The target is a polysaccharide deacetylase family protein from Actinomadura.

Target sequence: MAVRTPQPVAAPPRKIDCRKRKCVALTFDDGPMSSTIKLLTILKQRKVRATFFLIGQNVARRPQVARWEVSGGHEVANHSYTHTDLARASSSRVRSELARTQSAIKRATGVTPKLMRPPYGSTDGTVASVTKKMKLAQILWTVDPNDWRDRNSKTVERRVVAATRPGYIVLMHDIHPTTVAAVPNIIKRLAAKGYVFVTISELYGRPLTPGKKYSRR

Starting minibinder sequence: MSPEERWFRSRLAELDVIGTRLTYAIMATPNGSERAARLLAEALDYAAEQDRVWDAYQEWLRRQ

Co-folded model of the target and the binder:
């Protein structure tokens, strides 16, 4: 009999009212990677939940890390299969990129994502039409510390803390160890300002409209 | 199926189980303890081994 990989036990849901609380959504693109393992230990210790926009190829390579994201109470979401620019792709290529990633995440975790983020933030009417049919809302951001470019943990921390306001969505990339190194102080400093760290779904507290773009609460 | 492909598939399935169990053990252990540090180091070593086997399997497939 083939050995079956244990599926994650979903963490209990939380009741957070972002109309009343200062909510922020920390989001991480392009994983899972080995650096994601360290991030997940940080989030666990700090009792913080986040949203991961996963590349389908990386999920297929590291399904156990995606399971850890789900078991840790984080939201998993679609970031295309190969990280191609979807606004430059045909409708059939957009559909294939998103469908393969939905399948990879479902296979690894048992979860069917309700959210996607277009690579590079690049989207158009074709992407909107495909995501609408696939029941995926499009998630952009309001805070971009350019962690991928500068690769400096103190710069990332400073930019995130300075720019964050209630209801904001923070774009980061957990594939960079410098980004992961910034997260403990980002959490500490935003918590000191009264922020609660939520998934995208918790941020809105309602189903999001497929195909529609969302940048903040 | 050839003995080589059967070995790759079996080894990757084994590594997936091991990695998933390490993940759940870490979730059950307070961060910052000596045990948590050992489990994290094991998880990183396992991830490197999984990458090596995955890459070897993809290369073998390419040659078929």
């Amino acid at each position: 009999m083939a050995v079956r990989t244990p599926q994650p036990v979903a963490a209990p849901p939380r009741k957070i009212d972002c109309r009343k609380r200062k909510c922020v959504a920390l989001t991480f693109d392009d994983g899972p990677m080995s650096s994601t393992i360290k991030l997940l230990t940080i989030l666990k210790q700090r009792k913080v939940r986040a949203t991961f926009f996963l590349i389908g190829q990386n999920v297929a390579r590291r399904p156990q890390v995606a399971r850890w994201e789900v078991s840790g109470g984080h939201e998993v979401a679609n970031h295309s299969y190969t990280h191609t620019d979807l606004a430059r792709a045909s409708s059939s290529r957009v559909r294939s990129e998103l469908a393969r990633t939905q399948s990879a995440i479902k296979r690894a975790t048992g979860v069917t994502p309700k959210l996607m983020r277009p690579p590079y933030g690049s989207t158009d009417g074709t992407v909107a039409s495909v995501t609408k049919k696939m029941k995926l809302a499009q998630i952009l951001w309001t805070v971009d510390p350019n962690d991928w470019r500068d690769r400096n943990s103190k710069t990332v921390e400073r930019r995130v803390v300075a720019a964050t306001r209630p209801g904001y969505i923070v774009l980061m990339h957990d594939i960079h160890p410098t980004t992961v190194a910034a997260v403990p102080n980002i959490i500490k400093r935003l918590a000191a300002k009264g922020y609660v760290f939520v998934t995208i779904s918790e941020l809105y507290g309602r189903p999001l409209t497929p195909g529609k773009k969302y940048s903040r609460r | 199926m050839s003995p080589e492909e059967r070995w790759f598939r079996s080894r990757l399935a084994e590594l997936d189980v091991i990695g998933t169990r390490l993940t759940y053990a870490i979730m059950a252990t307070p961060n910052g303890s000596e045990r948590a540090a050992r489990l994290l180091a094991e998880a990183l070593d396992y991830a490197a081994e999984q990458d090596r086997v995955w890459d070897a399997y993809q290369e073998w497939l390419r040659r078929q």

Every structure and every change in binding described here is a computed prediction, and none has been checked by measurement.

What does A28Q, written here as A28->Q, do when combined with a second substitution in the mutant A28->Q/L40->D? The pair scores far below the starting design. Binder A28, in the first helix, had no consistent target contact, and L40, in the second, only grazed target I37. The mutant cannot be placed reliably on the target. A charge beside a hydrophobic residue may be costly, but either substitution could be responsible.

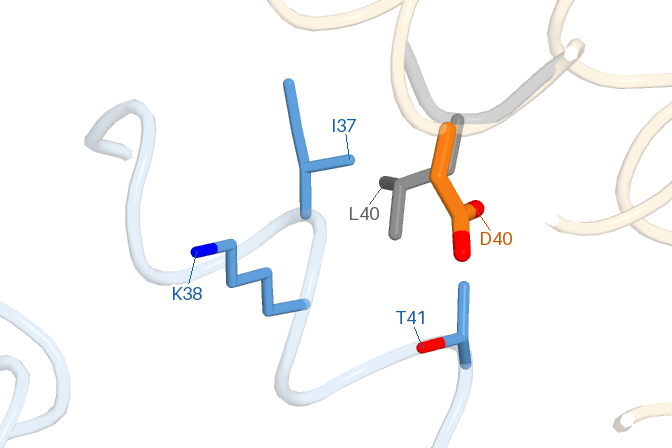
L40->D, overlaid on the earlier design's pose near target I37, K38 and T41, with the old side chain gray, the new one orange and target residues blue. The close-ups each come from a single predicted structure, whose polar contacts are dashed; the description keeps to bonds found in a majority of the models.

How does I26->M/D55->E, with a substitution in each helix, compare? It underperforms the starting design in silico. Binder M26 still rests against target W68, and E55 keeps the salt bridge to target R61, but binder M27 loses touch with target K44. Both new side chains are longer and more flexible, which might make the same contacts costlier to hold.

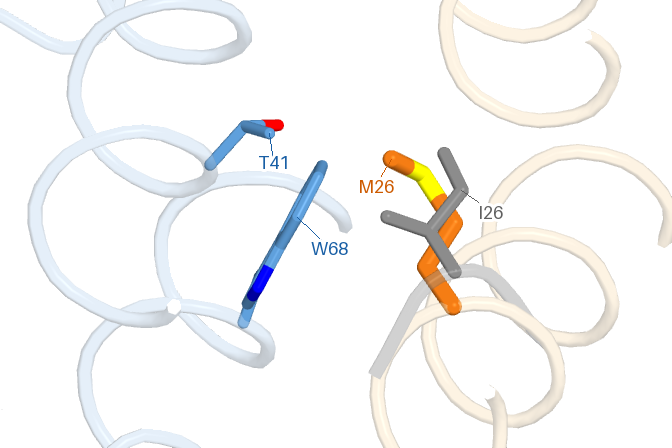
I26->M beside target T41 and W68.

What about V17->P, in the first helix? This mutant is predicted to bind much more weakly. The valine lay against target V3 and T5, which the proline only skims. Some contacts appear around target W68 and S71, but binder T20 loses its hydrogen bond to target R67, and binder Y24 its bond to the target's P6 backbone. Proline cannot donate a backbone hydrogen bond, so it probably distorts the helix.

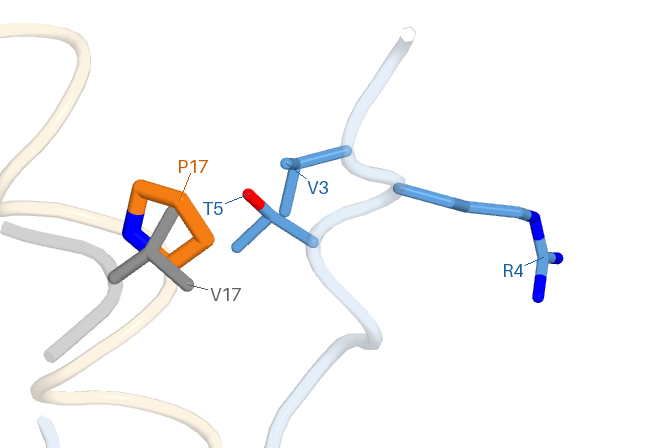
V17->P beside target V3, R4 and T5.

How does the second helix respond to D55->Q? The mutant scores below the starting design. The aspartate formed a salt bridge with target R61, whereas neutral glutamine hardly reaches it, and binder Q50 also loses its hydrogen bond to target Q64. The negative charge appears useful here.

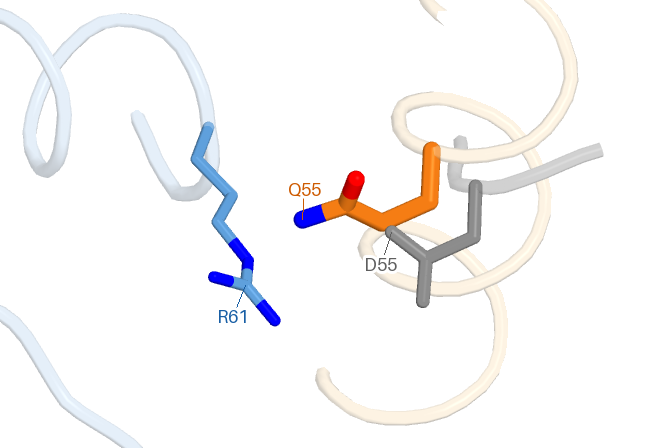
D55->Q beside target R61.

What happens with T23->F/M27->P, both in the first helix? Predicted binding is far weaker. Binder T23 touched target W68, and the phenylalanine extends to P8, R67 and S71 as well. Binder M27 lay against target K44 and W68, while the proline merely brushes K44. Hydrogen bonds from binder D16, T20 and Y24 disappear. A proline in the helix is the natural suspect, though this mutant cannot separate the two effects.

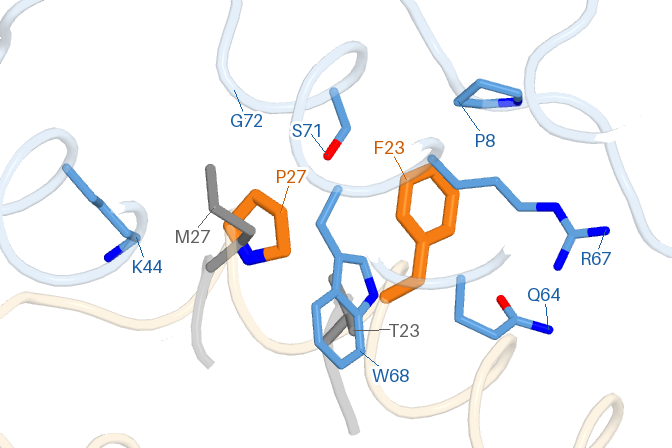
T23->F/M27->P among target residues including P8, K44, R67, W68 and S71.

How does G19->M/Y24->F fare in the same helix? It outperforms the starting design in silico and becomes the best design so far. Binder G19 scarcely met target Q64, and methionine now settles against it. At binder position 24, removing the hydroxyl gives up hydrogen bonds to the target backbone at P6 and Q7, but the ring lies along P6, Q7 and P8.

Methionine favors a helix more than glycine does, and aromatic rings pair well with prolines. Either could contribute, so the credit belongs to the pair.

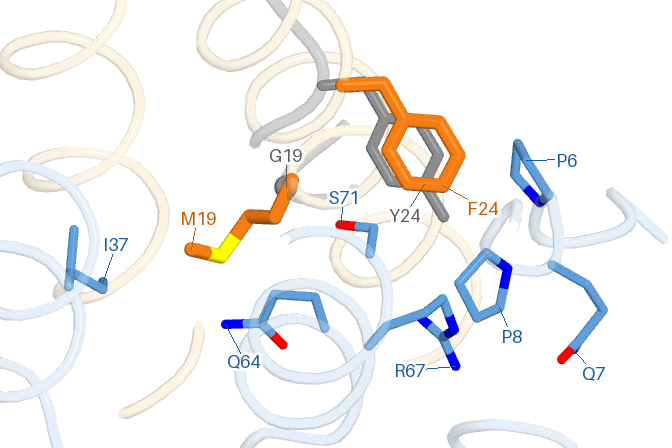
G19->M/Y24->F with target residues including P6, Q7, P8 and Q64.

What does F24->A/L40->F do? It scores far below the best design so far. Alanine at binder position 24 no longer reaches the target's P6 to P8 stretch, and binder T20 loses contact with P6. In the second helix, F40 touches target T41, as the leucine now did. The missing ring at 24 is the likelier cause, although extra bulk at 40 may matter too.

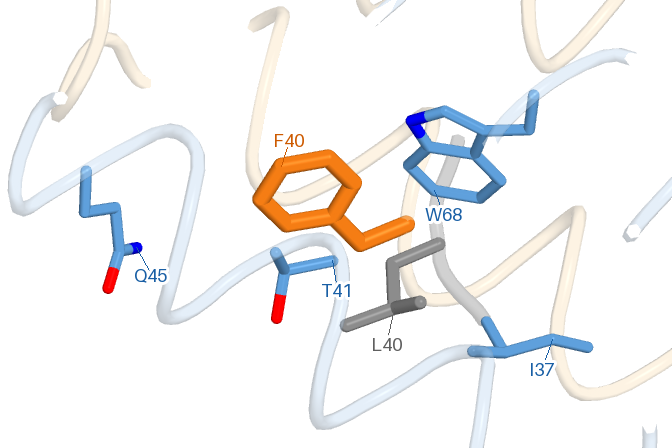
L40->F near target I37, T41, Q45 and W68.

Does A36->S, in the second helix, make a difference? It scores about level with the best design so far and is not kept. Neither alanine nor serine makes a lasting target contact here, which fits the outcome. Binder F24 loses contact with target P8, at no evident cost.

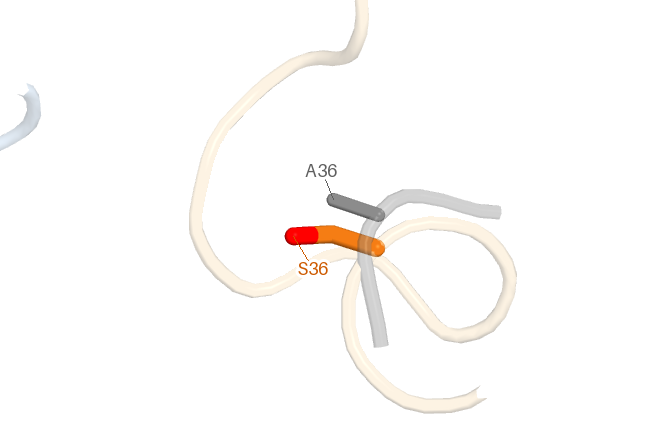
A36->S, with no target residue near enough to draw.

What about Q50->Y, further along that helix? The mutant is predicted to bind more tightly and takes over as the best design so far. The glutamine hydrogen-bonded to target Q64, while the tyrosine bonds to the backbone of target R61. Elsewhere, binder F24 gains target S71, M27 gains target G72, and N31 bonds to the target's K44 backbone, although binder W54 leaves target A60. The long, rigid tyrosine may help seat the whole binder more snugly.

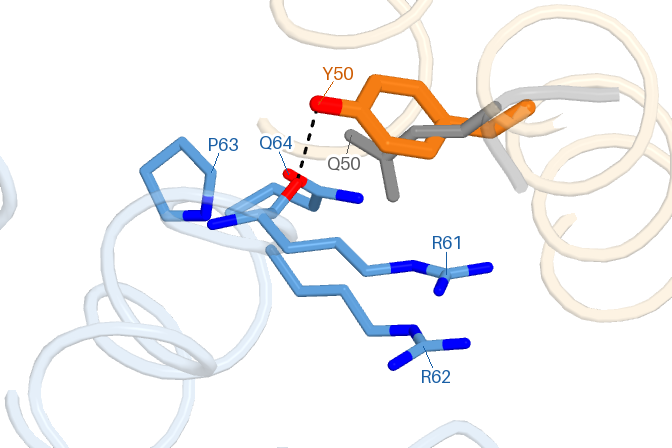
Q50->Y beside target R61, R62, P63 and Q64.

How does D16->I, in the first helix, turn out? It underperforms the best design so far in silico. In that design, the aspartate makes a salt bridge with target R67 and a hydrogen bond to the target's Q64 backbone. Isoleucine can do neither and simply leans on target P63 and Q64. Binder V17 and T20 also lose contact with target T5. Nonpolar contact seems a poor trade for the charge pair.

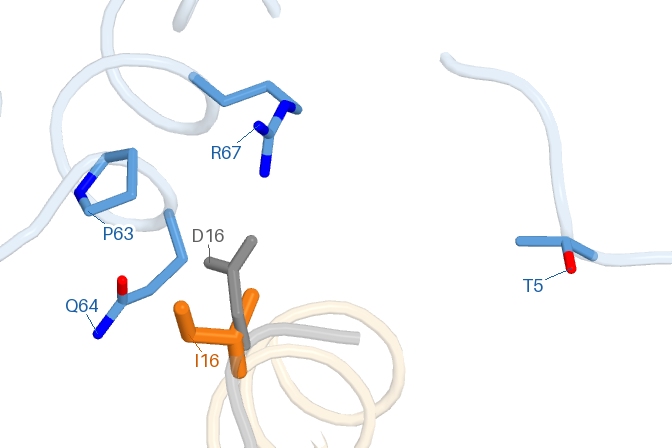
D16->I near target T5, P63, Q64 and R67.

What does A36->S do now that the binder carries Y50? Predicted binding is essentially unchanged, and the alanine stays. The serine just grazes target K44, where alanine had no regular contact, apparently too little to matter.

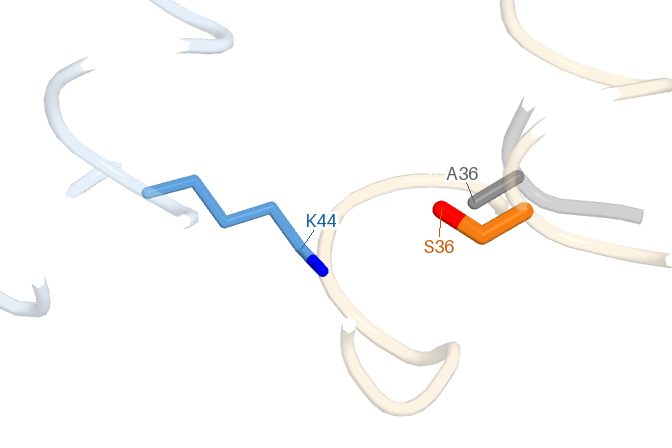
A36->S near target K44.

How does D16->S/N31->K, which also alters the loop between the helices, compare? It scores far below the best design so far. Binder S16 touches target Q64 but has no salt bridge to R67. Binder N31 hydrogen-bonded to target K44, including its backbone, whereas the lysine only rests against target Q45. The bonds from binder T20 to R67 and from the I26 backbone to K44 go too. Polar anchors are lost at both sites, and a lysine near K44 may add repulsion.

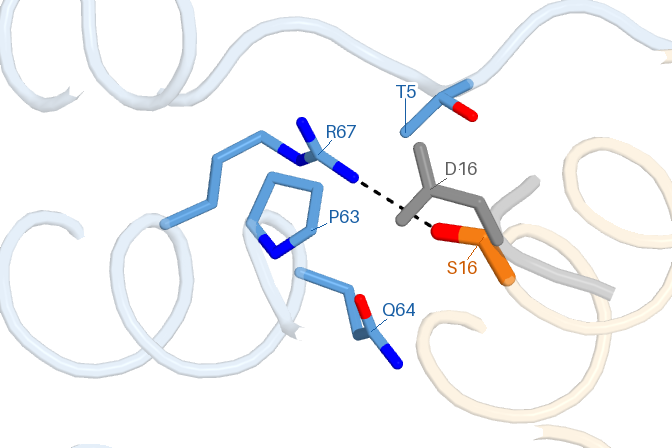
D16->S near target T5, P63, Q64 and R67.

What comes of D16->E/D55->E? In silico, it underperforms by a wide margin. Both salt bridges survive, binder E16 with target R67 and E55 with target R61. However, position 16 now hydrogen-bonds to target T5 instead of the Q64 backbone. Binder T20 loses T5 and its bond to R67, and binder F24 loses target Q7. The charges are the same, so side-chain length probably matters.

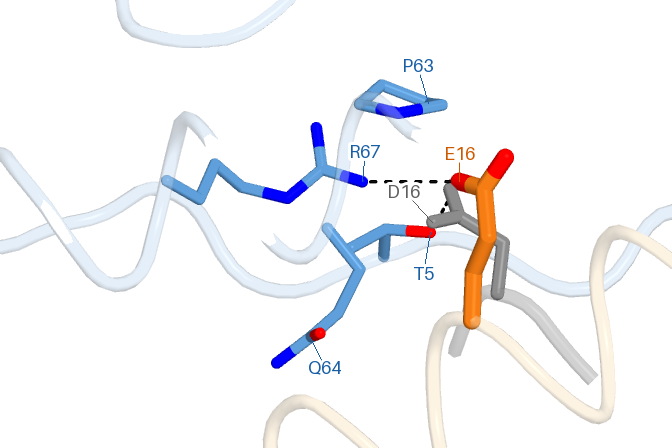
D16->E, from the double mutant, near target T5, P63, Q64 and R67.

And D16->E alone? It is predicted to bind more weakly than the best design so far, though by less than the double mutant. The salt bridge to target R67 persists, but the bond to the Q64 backbone is gone. Binder T20 again loses its bond to R67, and F24 slips off target Q7 and P8. The shorter aspartate seems to hold R67 in a way that suits its neighbors, and the comparison suggests D55->E carries a cost of its own.

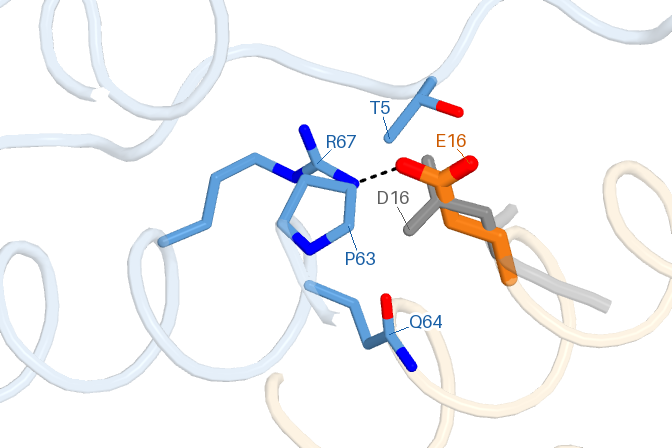
D16->E near target T5, P63, Q64 and R67.

What does T23->F do by itself? It scores about the same as the best design so far and is not adopted. The threonine touched target W68, while the ring also meets I37, Q64 and V65. The contacts do not explain why this broader coverage brings no gain. The result does point toward the proline as the problem in T23->F/M27->P, although the background has since changed.

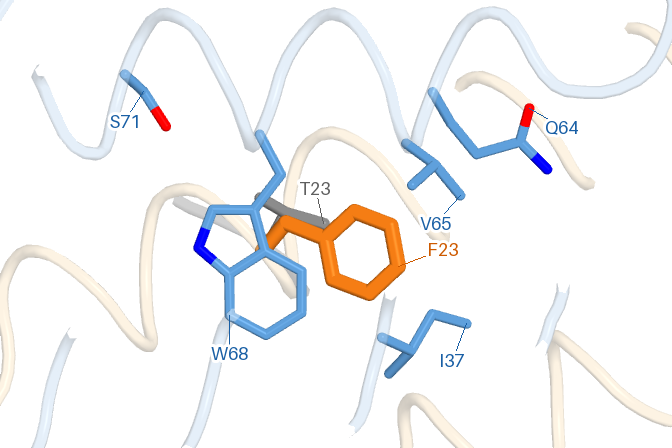
T23->F among target I37, Q64, V65, W68 and S71.

How does A43->L, in the second helix, fare? It scores above the best design so far and replaces it. The alanine had no dependable target contact, but leucine reaches target W68, joining binder T23, I26 and M27 around the tryptophan. Covering more of that large hydrophobic ring plausibly explains the gain, which comes even though binder D16 loses its bond to the target's Q64 backbone.

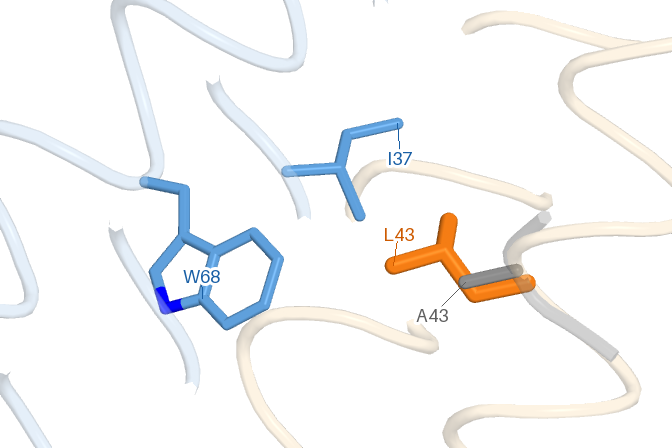
A43->L beside target I37 and W68.

What about V17->I, back in the first helix? Predicted binding hardly moves, so the valine remains. Binder V17 touches target T5, and isoleucine reaches V3 as well. These residues lie in a loop near the start of the target chain, where a little more contact may be worth little.

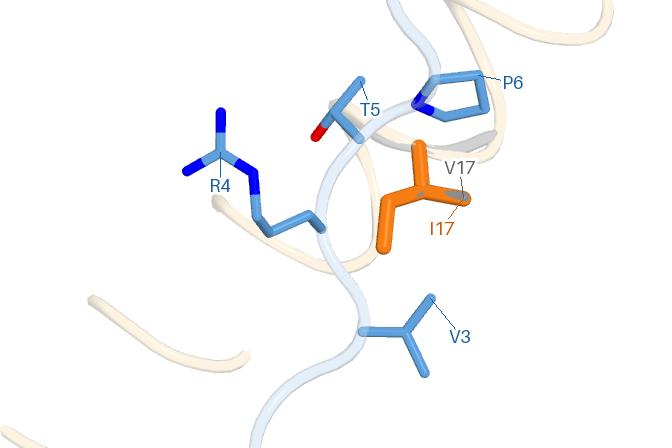
V17->I beside target V3, R4, T5 and P6.

What happens with W54->D, in the second helix? It performs on a par with the best design so far in silico and is not carried forward. The tryptophan lay against target R61, and the aspartate forms a salt bridge with it, while binder D51 loses its own bridge to R61. Binder D16, N31 and D51 gain hydrogen bonds, but I26 leaves target W68. The gains and losses appear to cancel.

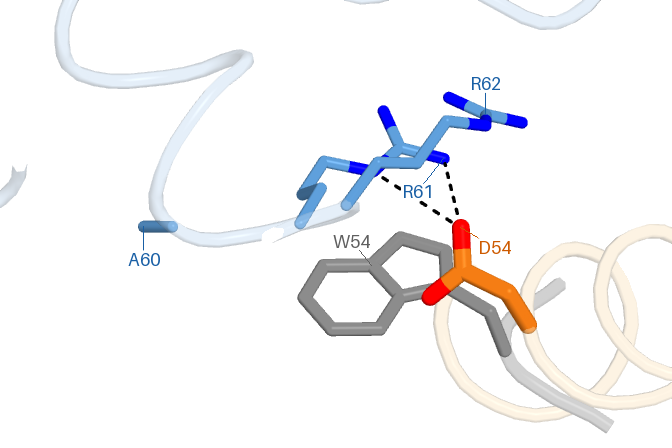
W54->D beside target A60, R61 and R62.

The best design overall is G19->M/Y24->F/A43->L/Q50->Y. It scores far above the starting design, and its interface is predicted with confidence.

Final sequence: MSPEERWFRSRLAELDVIMTRLTFAIMATPNGSERAARLLAELLDYAAEYDRVWDAYQEWLRRQ

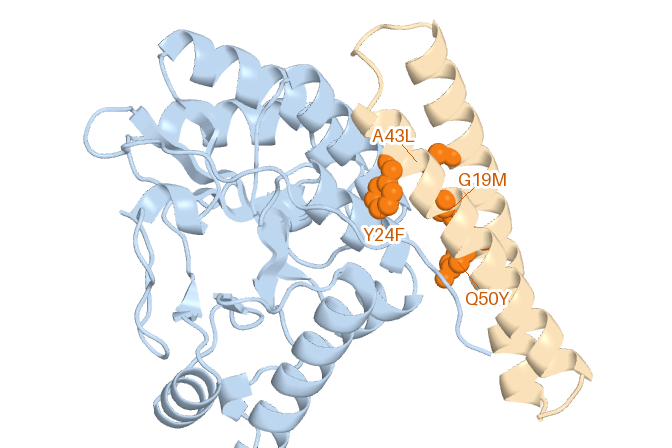
The final complex, with the target pale blue, the binder pale orange and the side chains that differ from the start as orange spheres.

Against this target, the predictions favor a hydrophobic center with polar anchors around it. Target W68 is surrounded by binder T23, I26, M27 and L43, with leucine preferred to alanine at 43. Phenylalanine at binder position 24, along target P6 to P8, and methionine at 19, against target Q64, are favored as a pair. Tyrosine at 50 bonds to the target's R61 backbone, and binder N31 and the nearby backbone hold target K44.

The target's arginines favor short acidic partners: binder D16 for R67, helped by T20, with D55 for R61 and D51 for R61 and R62. Conservative changes at binder positions 17 and 36, phenylalanine at 23 and aspartate at 54 make little predicted difference. The predictions argue against prolines in the first helix and against lengthening or neutralizing D16 or D55. Alanine at 24, lysine at 31 and aspartate at 40 also look risky, though each was tested only alongside another substitution.